# Side-chain replacements in a nanobody directed at FlhC

The target is the flagellar transcriptional regulator FlhC from Trinickia.

Target sequence: MKPSAANAAKKSVAEDAQQVLRAIELIELGARMQVLETELTLPRERMIRLYHELKGKAPPRGLLPSSADWYMTWLANIHSSLFYNAYLFMRHDAGETHLDALTKAYRVYVEHCRTAGAERLLDLTRAWTLVRFFGADIVQMAPCSRCRGKFVAYKYDLCDGMVCGACCPPPRAGKTSKAAAARAAETPEIA

Starting nanobody, numbered sequentially along the chain: QVQLVESGGGLVQAGGSLRLACIASGRAFFLISTAWFRQAPGKEREFVAAIIFLGNITYYGESVKGRFTISRDNAKNTVYLQMNRLKPEDTAVYFCAARFFTLDFVDKPERYGFWGQGTQVTVSS

The predicted pose of the binder on its target:
Amino acid sequence: MKPSAANAAKKSVAEDAQQVLRAIELIELGARMQVLETELTLPRERMIRLYHELKGKAPPRGLLPSSADWYMTWLANIHSSLFYNAYLFMRHDAGETHLDALTKAYRVYVEHCRTAGAERLLDLTRAWTLVRFFGADIVQMAPCSRCRGKFVAYKYDLCDGMVCGACCPPPRAGKTSKAAAARAAETPEIA
Amino acid sequence: QVQLVESGGGLVQAGGSLRLACIASGRAFFLISTAWFRQAPGKEREFVAAIIFLGNITYYGESVKGRFTISRDNAKNTVYLQMNRLKPEDTAVYFCAARFFTLDFVDKPERYGFWGQGTQVTVSS
Repeated sequence: MKPSAANAAKKSVAEDAQQVLRAIELIELGARMQVLETELTLPRERMIRLYHELKGKAPPRGLLPSSADWYMTWLANIHSSLFYNAYLFMRHDAGETHLDALTKAYRVYVEHCRTAGAERLLDLTRAWTLVRFFGADIVQMAPCSRCRGKFVAYKYDLCDGMVCGACCPPPRAGKTSKAAAARAAETPEIA
Repeated sequence: QVQLVESGGGLVQAGGSLRLACIASGRAFFLISTAWFRQAPGKEREFVAAIIFLGNITYYGESVKGRFTISRDNAKNTVYLQMNRLKPEDTAVYFCAARFFTLDFVDKPERYGFWGQGTQVTVSS
């Protein structure tokens, strides 16, 4: 018989405190409840209470991304590729666990956007979901034929000759009224 | 399209210092990981240093570790190579190379798609 969340009887006080600190970090980074429930072992009611204490309101209701399509749109692909390269570095070069790699890579991504004056398009929940899409073998990293950098692509894509969105922006990037509004919101601008 | 222009090369006596700059023109500089390679006559390109797209993580070839420092200035779209305690063996054409996003295999020239024209560094004995 599996223990319920109400019957998590074998937790130490130190382990519980570590879980609470991790929950605080994830909530402050913008994680939705489903991320917390998947990554942590705290009872749901405690995580809701923490959320309210930290954000001043109930956790938002909403859906997780249901497909990889958003990650393939032009700016989202650039931002997702930045984040996931940082995640891979944390996992493989720095030897971090999944959760530490996620939070460290996300902080790095956010700070990089801030430094560059770019709007943060990727929230933590989308970053977390992207990692899950890689784990489910739905997406892959493809090498760009121009710059040799690796970017997010569908697993079923034939990668021969693919070009990343940084090397090959849409024909009218930065020229539309929507792109002008995005530039005013400090997103990266590609002429 | 990213274009890279190196500057700061020249003639210097052994023990001296030079500061190279790699100025990126074009878009999306904040996405770029940059490396310096050098090539002496009759030799293959040698990895010198890399700075990955965050600016916090740097790599150095063994022959320059402790003497050279790579850095970036995002406001100027520029990567610098500070070269101290120069030796005649450092004489080479220095090339700046770049790619988007990527953090691994920094020392492999075939892993970079953008290249500058190079700048000559000559260290006299």

All structures and binding outcomes described here are computed predictions, and none has been measured experimentally.

## 1. F30Q

The first step makes the replacement F30Q in CDR1, where the phenylalanine rests against the target's H112. Were the binder to take it on, the predicted result would be a large loss of binding. Glutamine finds no lasting partner, which suggests that a flexible, polar amide cannot stand in for the broad aromatic face. The starting design is retained.

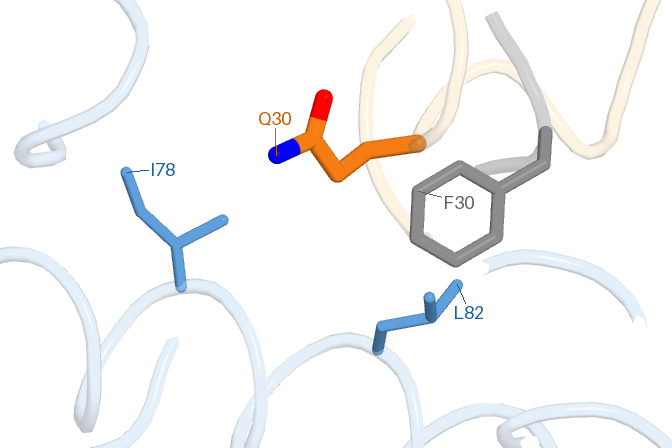
F30Q near target I78 and L82, with the old binder laid onto the new pose, the old side chain gray, the new one orange and target residues blue. Dashes in these pictures mark polar contacts in a single prediction; the text counts only contacts that most of the models share.

## 2. T102G

T102G removes a CDR3 threonine that hydrogen-bonds to the backbone of the target's K150. Under this replacement, predicted affinity moves upward, giving a new best design so far.

The glycine makes no steady contact, but the pose shifts. Binder F30 reaches target A118, L54 reaches target A86, and F53 forms a backbone hydrogen bond to target H112, while binder L103 leaves target F89. Glycine's flexibility may let the other loops settle more favorably, outweighing the lost bond.

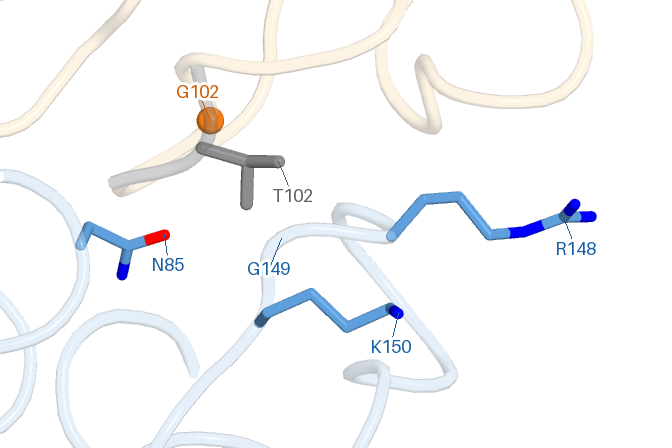
T102G with target N85, R148, G149 and K150.

## 3. F30I, L31K and G113S

This step combines F30I, L31K and G113S. F30 lies against target H112, A116 and A118 and bonds to H112 through its backbone. L31 touches target I78 and L82, and the binder's G113 shares a backbone hydrogen bond with target C147.

Modeling suggests that the binder loses much of its affinity, and the changes are dropped. No reliable pose emerges. Placing a charged lysine against two aliphatic residues is one plausible cost, but the three effects cannot be separated.

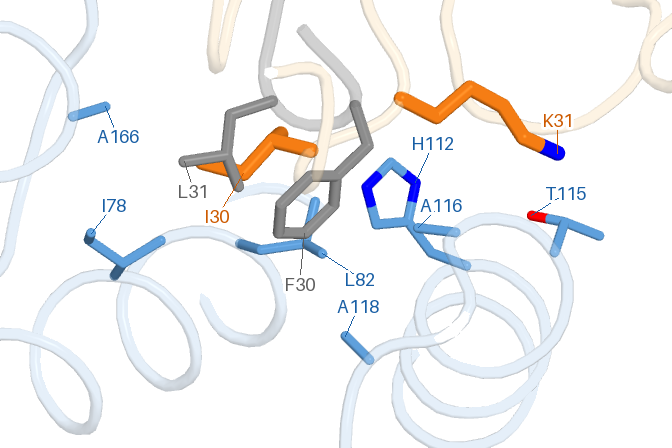
F30I and L31K with target I78, L82, H112, A116 and A118.

## 4. L54F, F100H and L103G

L54F alters a CDR2 leucine touching target A86 and V108. In CDR3, F100H alters a ring lying against target C147, A166 and C167, and L103G removes a leucine beside target N85. Together they are predicted to make the binder bind better, and all three are carried forward.

F54 keeps the leucine's partners and adds target F89, H100 keeps those of the phenylalanine, and G103 only grazes target D93. Binder F101 gains target N85 but loses F151. The larger nonpolar surface at position 54 may help, although no replacement is tested alone.

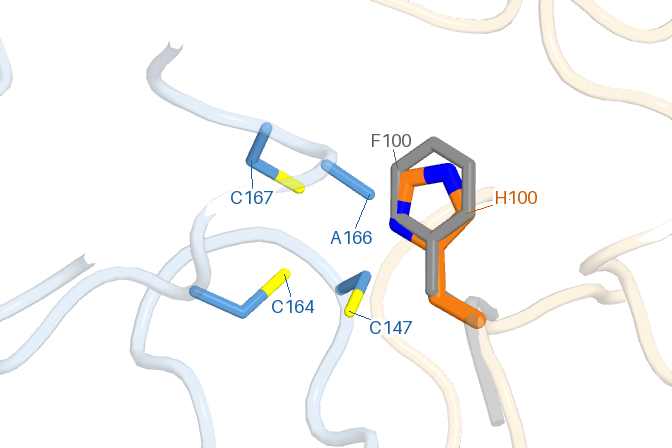
F100H with target C147, C164, A166 and C167.

## 5. R27N, F54L and E110L

Here R27N, F54L and E110L are made together. R27 touches target E189, F54 covers target A86, F89 and V108, and E110 brushes target R148. Against the best design so far, the computed outcome is negative for binding, so none is kept.

The pose shifts, with L54 moving to target E111 and H112 while binder F53 takes over A86 and F89. N27 grazes target A166, and L110 makes a backbone hydrogen bond to target R148. Leucine may fill the original site less well than phenylalanine, but the other changes could also contribute.

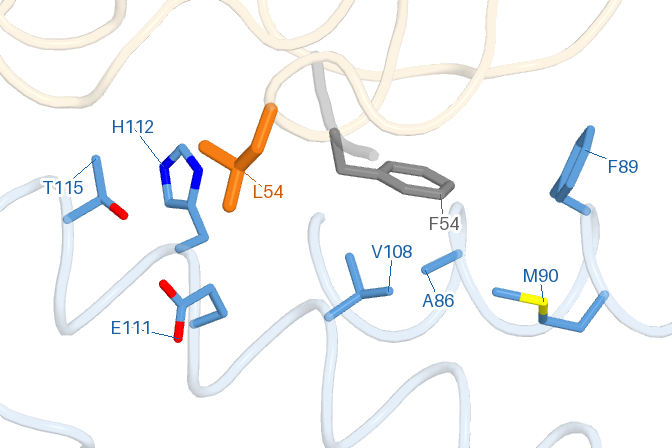
F54L with target A86, F89, V108, E111 and H112.

## 6. R27L, F30L and F101Q

R27L and F30L alter CDR1 residues that meet target E189 and target H112 and A116, respectively. F101Q alters a CDR3 ring seated among the target's I78, S81, L82 and N85. Were the binder to adopt all three, the expected result would be a large loss of binding, and they are set aside.

The complex cannot be modeled with confidence. Two aromatic rings disappear at once, probably leaving the hydrophobic face of the target's helices poorly covered.

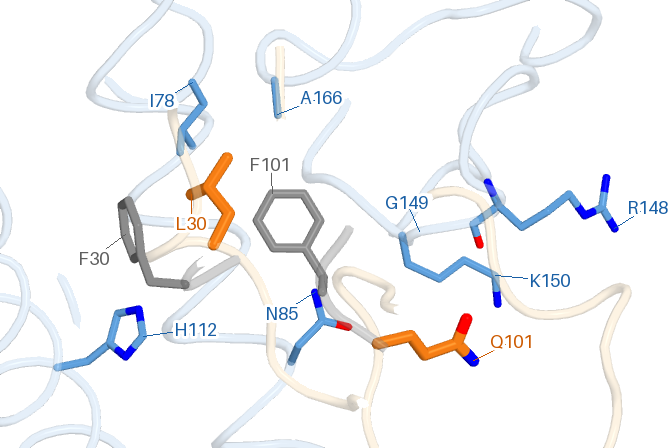
F101Q and F30L with target I78, N85, H112 and K150.

## 7. G103L and R111K

G103L restores leucine where glycine grazes target D93, and R111K replaces an arginine lying against the like-charged K150 of the target. Under this pair, predicted affinity moves sharply downward, and the best design so far stands.

L103 reaches target F89, while K111 only skims target C147 and R148. Elsewhere, binder L31 and F53 both lose target L82. The added contact seems to come at the expense of packing in the other loops, though either replacement could be responsible.

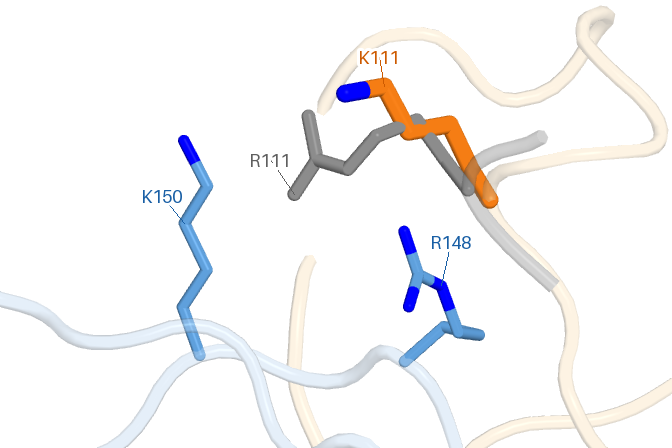
R111K with target R148 and K150.

## 8. I52R, Y112D and G113R

I52R changes a CDR2 residue in light contact with target F89. In the binder's CDR3, Y112D changes a tyrosine that brushes target C147 and R148, and G113R changes the glycine bonded to the C147 backbone. Modeling suggests that the binder loses affinity, so the set is discarded.

R52 lies against F89 and forms a salt bridge with target D93, but binder Y59 loses its hydrogen bond to that aspartate. D112 has no steady partner. R113 gives up the backbone bond and lies along target R146, C147 and R148, where charge repulsion may offset the new salt bridge.

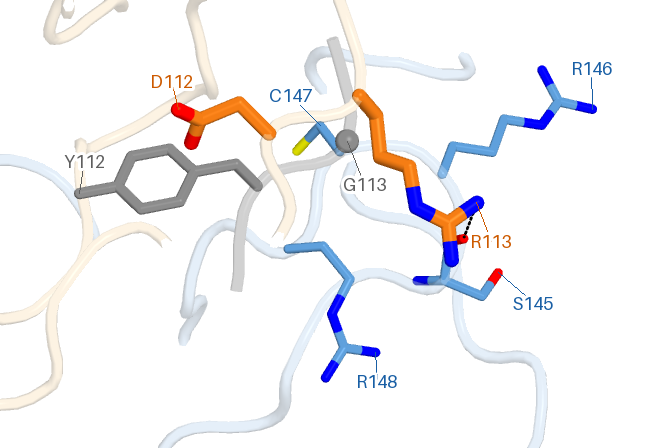
G113R and Y112D with target S145, R146, C147 and R148.

## 9. F54Y and F114P

F54Y adds a hydroxyl to the ring covering target A86, F89 and V108, while F114P replaces a CDR3 ring resting on target C147. The pair is predicted to make the binder bind far worse and is not retained.

With no dependable pose, the reasons are conjectural. The hydroxyl may be buried without a partner, and proline may distort the backbone next to the bond made by binder G113.

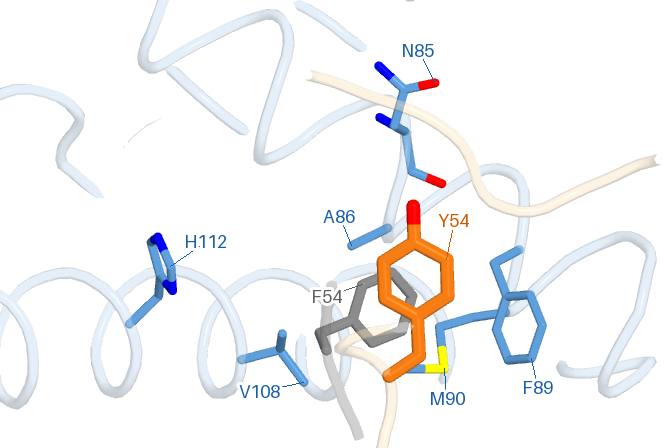
F54Y with target N85, A86, F89, M90, V108 and H112.

## 10. F30L and G103H

F30L replaces the ring at target H112 and A116, and G103H adds a side chain near target D93. Compared with the best design so far, the computed outcome is strongly negative for binding, and both are dropped.

In a shifted pose, L30 moves to target I78 and A166, H103 meets target L88 and F89, and binder F53 loses target L82 and N85. As in step 7, a side chain at position 103 reaches F89 while packing elsewhere suffers, but the missing ring at position 30 is an equally plausible cause.

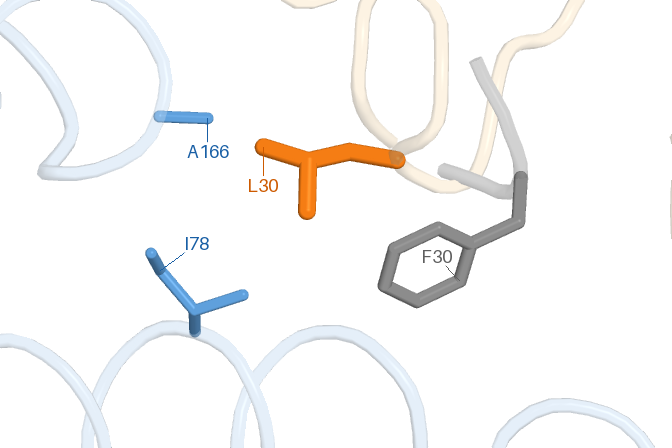
F30L with target I78 and A166, the old binder laid onto the new pose.

## 11. F54Y, F101E and E110Y

This step joins F54Y, facing target A86, F89 and V108, with F101E, facing target I78, S81, L82 and N85, and E110Y, at the edge of target R148. Were the binder to take these on, the predicted result would be a large loss of binding, so none goes forward.

The model finds no convincing arrangement. Burying glutamate beside isoleucine and leucine would be costly, although F54Y, shared with step 9, may also be involved.

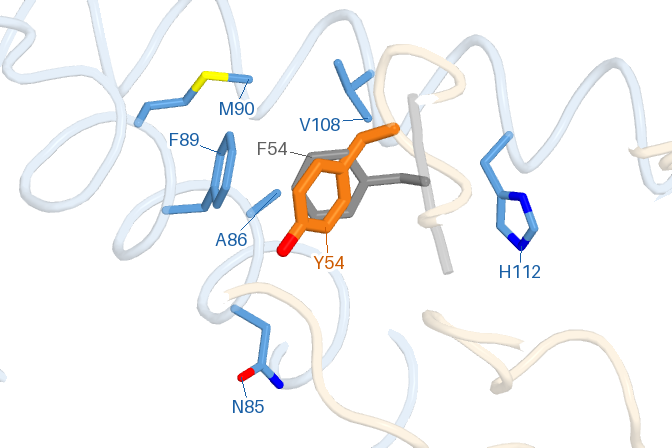
F54Y among target N85, A86, F89, M90, V108 and H112.

## 12. A98R and Y112R

A98R and Y112R place arginines in the binder's CDR3, where the alanine grazes target C147 and the tyrosine grazes C147 and R148. Under these replacements, predicted affinity falls steeply, and the best design so far is unchanged.

Neither arginine makes more than glancing contact, and binder F54 loses target A86 and F89. Extra positive charge near the target's R148 may be unfavorable, though the local contacts do not explain the size of the loss.

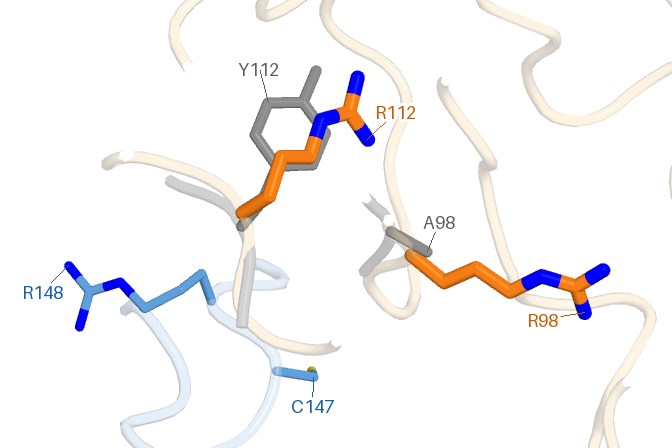
Y112R and A98R with target C147 and R148.

## 13. E110Q

E110Q neutralizes a CDR3 glutamate that only brushes target R148. Modeling suggests that the binder retains about the same affinity, and E110 stays. Glutamine makes the same marginal contact, so the charge at this peripheral position appears to matter little.

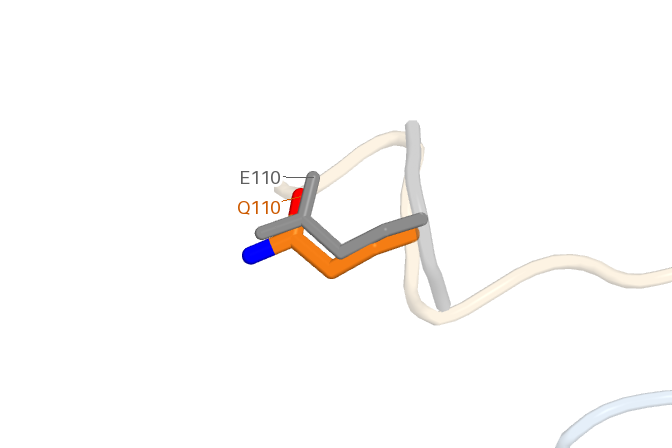
E110Q, with no target residue close enough to be drawn.

## 14. L31V, F101W and G113M

L31V shortens the side chain on target I78 and L82, F101W enlarges the ring on those residues and on S81 and N85, and G113M replaces the glycine bonded to target C147. The combination is predicted to make the binder bind far worse and is discarded.

The pose shifts. W101 extends to target G149, C164 and A166, but V31 merely skims target H112, and M113 touches target C147 and C167 without the backbone bond. The wider reach of tryptophan apparently does not make up for these losses.

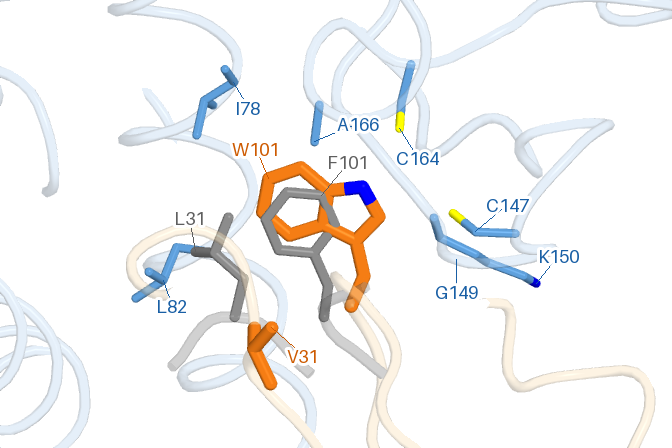
F101W and L31V with target I78, L82, G149, C164 and A166.

## 15. F53V and G113Y

F53V shrinks a CDR2 side chain lying on target L82 and N85, and G113Y puts a ring at the backbone link to target C147. Relative to the best design so far, the computed outcome is strongly negative for binding, and neither is kept.

In the altered pose, V53 keeps L82 and makes a backbone hydrogen bond to target H112. Y113 rests on target R146 and C147, but the C147 bond is again absent. A side chain here may prevent the two backbones from approaching, and the smaller valine may add to the cost.

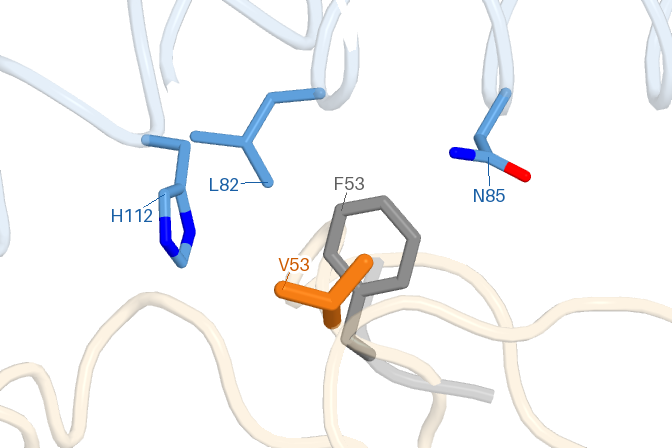
F53V with target L82, N85 and H112.

## 16. R99V and H100F

In CDR3, R99V replaces an arginine touching target C147 and G149, and H100F restores phenylalanine against target C147, A166 and C167. Were the binder to take on both, essentially no change in binding would be expected, so R99 and H100 remain.

V99 contacts target C147 and R148, while F100 has the same partners as histidine. Unless the two effects cancel, either ring suits this cysteine-rich patch.

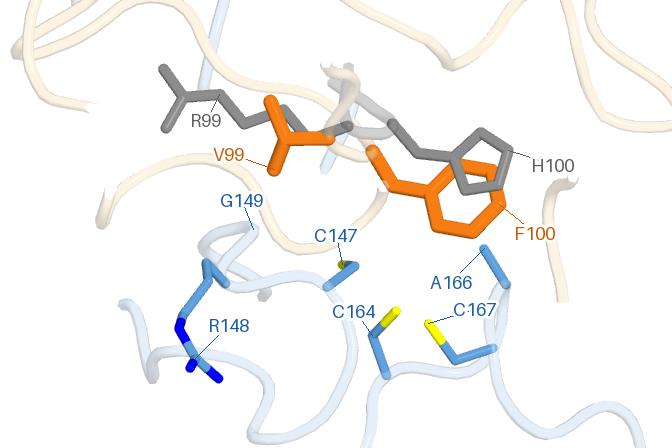
H100F and R99V with target C147, R148, G149, A166 and C167.

## 17. I52W and F53W

I52W and F53W introduce adjacent tryptophans in CDR2, where I52 grazes target F89 and F53 rests on target L82 and N85. Under this pair, predicted affinity moves upward, and both are carried forward.

W52 lies against target N85 and F89, and W53 spans target L82, A86, V108, Y109 and H112. Binder F30 also gains target L82 and A118, while F101 trades target N85 for F151. The broad indole rings probably cover the helical surface more fully, though their separate contributions are unknown.

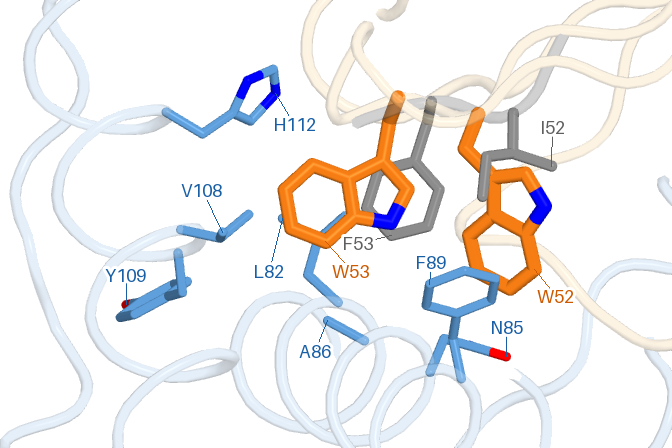
F53W and I52W with target L82, N85, A86, F89, V108, Y109 and H112.

## The final design and what the predictions favor

The best design overall carries I52W, F53W, L54F, F100H, T102G and L103G. It is predicted to bind far better than the starting nanobody, with a confidently modeled interface.

Final sequence: QVQLVESGGGLVQAGGSLRLACIASGRAFFLISTAWFRQAPGKEREFVAAIWWFGNITYYGESVKGRFTISRDNAKNTVYLQMNRLKPEDTAVYFCAARHFGGDFVDKPERYGFWGQGTQVTVSS

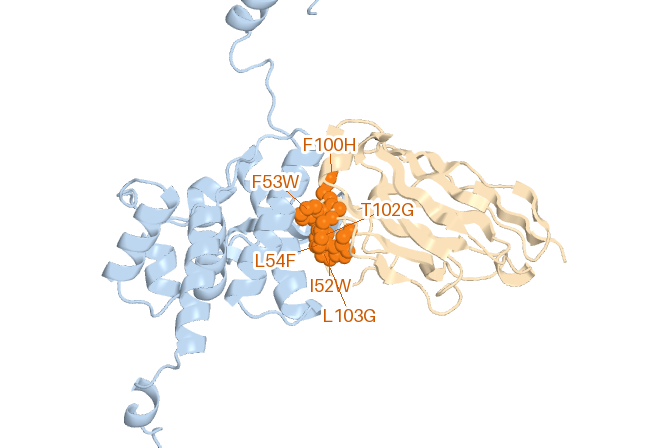
The final complex, with the target pale blue, the binder pale orange and the side chains that differ from the start shown as orange spheres.

On the target's helices, the predictions favor broad nonpolar side chains. Binder F30 covers target L82, H112, A116 and A118, and every design lacking it fares much worse. Binder W52, W53 and F54 spread over the surface around target A86, F89 and V108, supported by I57, while binder L31 and F101 share target I78 and L82.

Along the target's strand and cysteine-rich loops, the predictions favor rings and close backbone approach. Binder position 100 appears to accept histidine or phenylalanine, and F114 rests on target C147. Binder G102 and G113 form backbone hydrogen bonds with target K150 and C147, respectively, and binder D104 makes a salt bridge with K150. Glycine also appears to suit binder position 103.

The predictions disfavor smaller or polar residues at binder positions 30, 31 and 101, tyrosine at 54, side chains at 113, and added positive charge near target R148. Of these cautions, only F30Q rests on an isolated replacement, and the rest are inferred from combinations.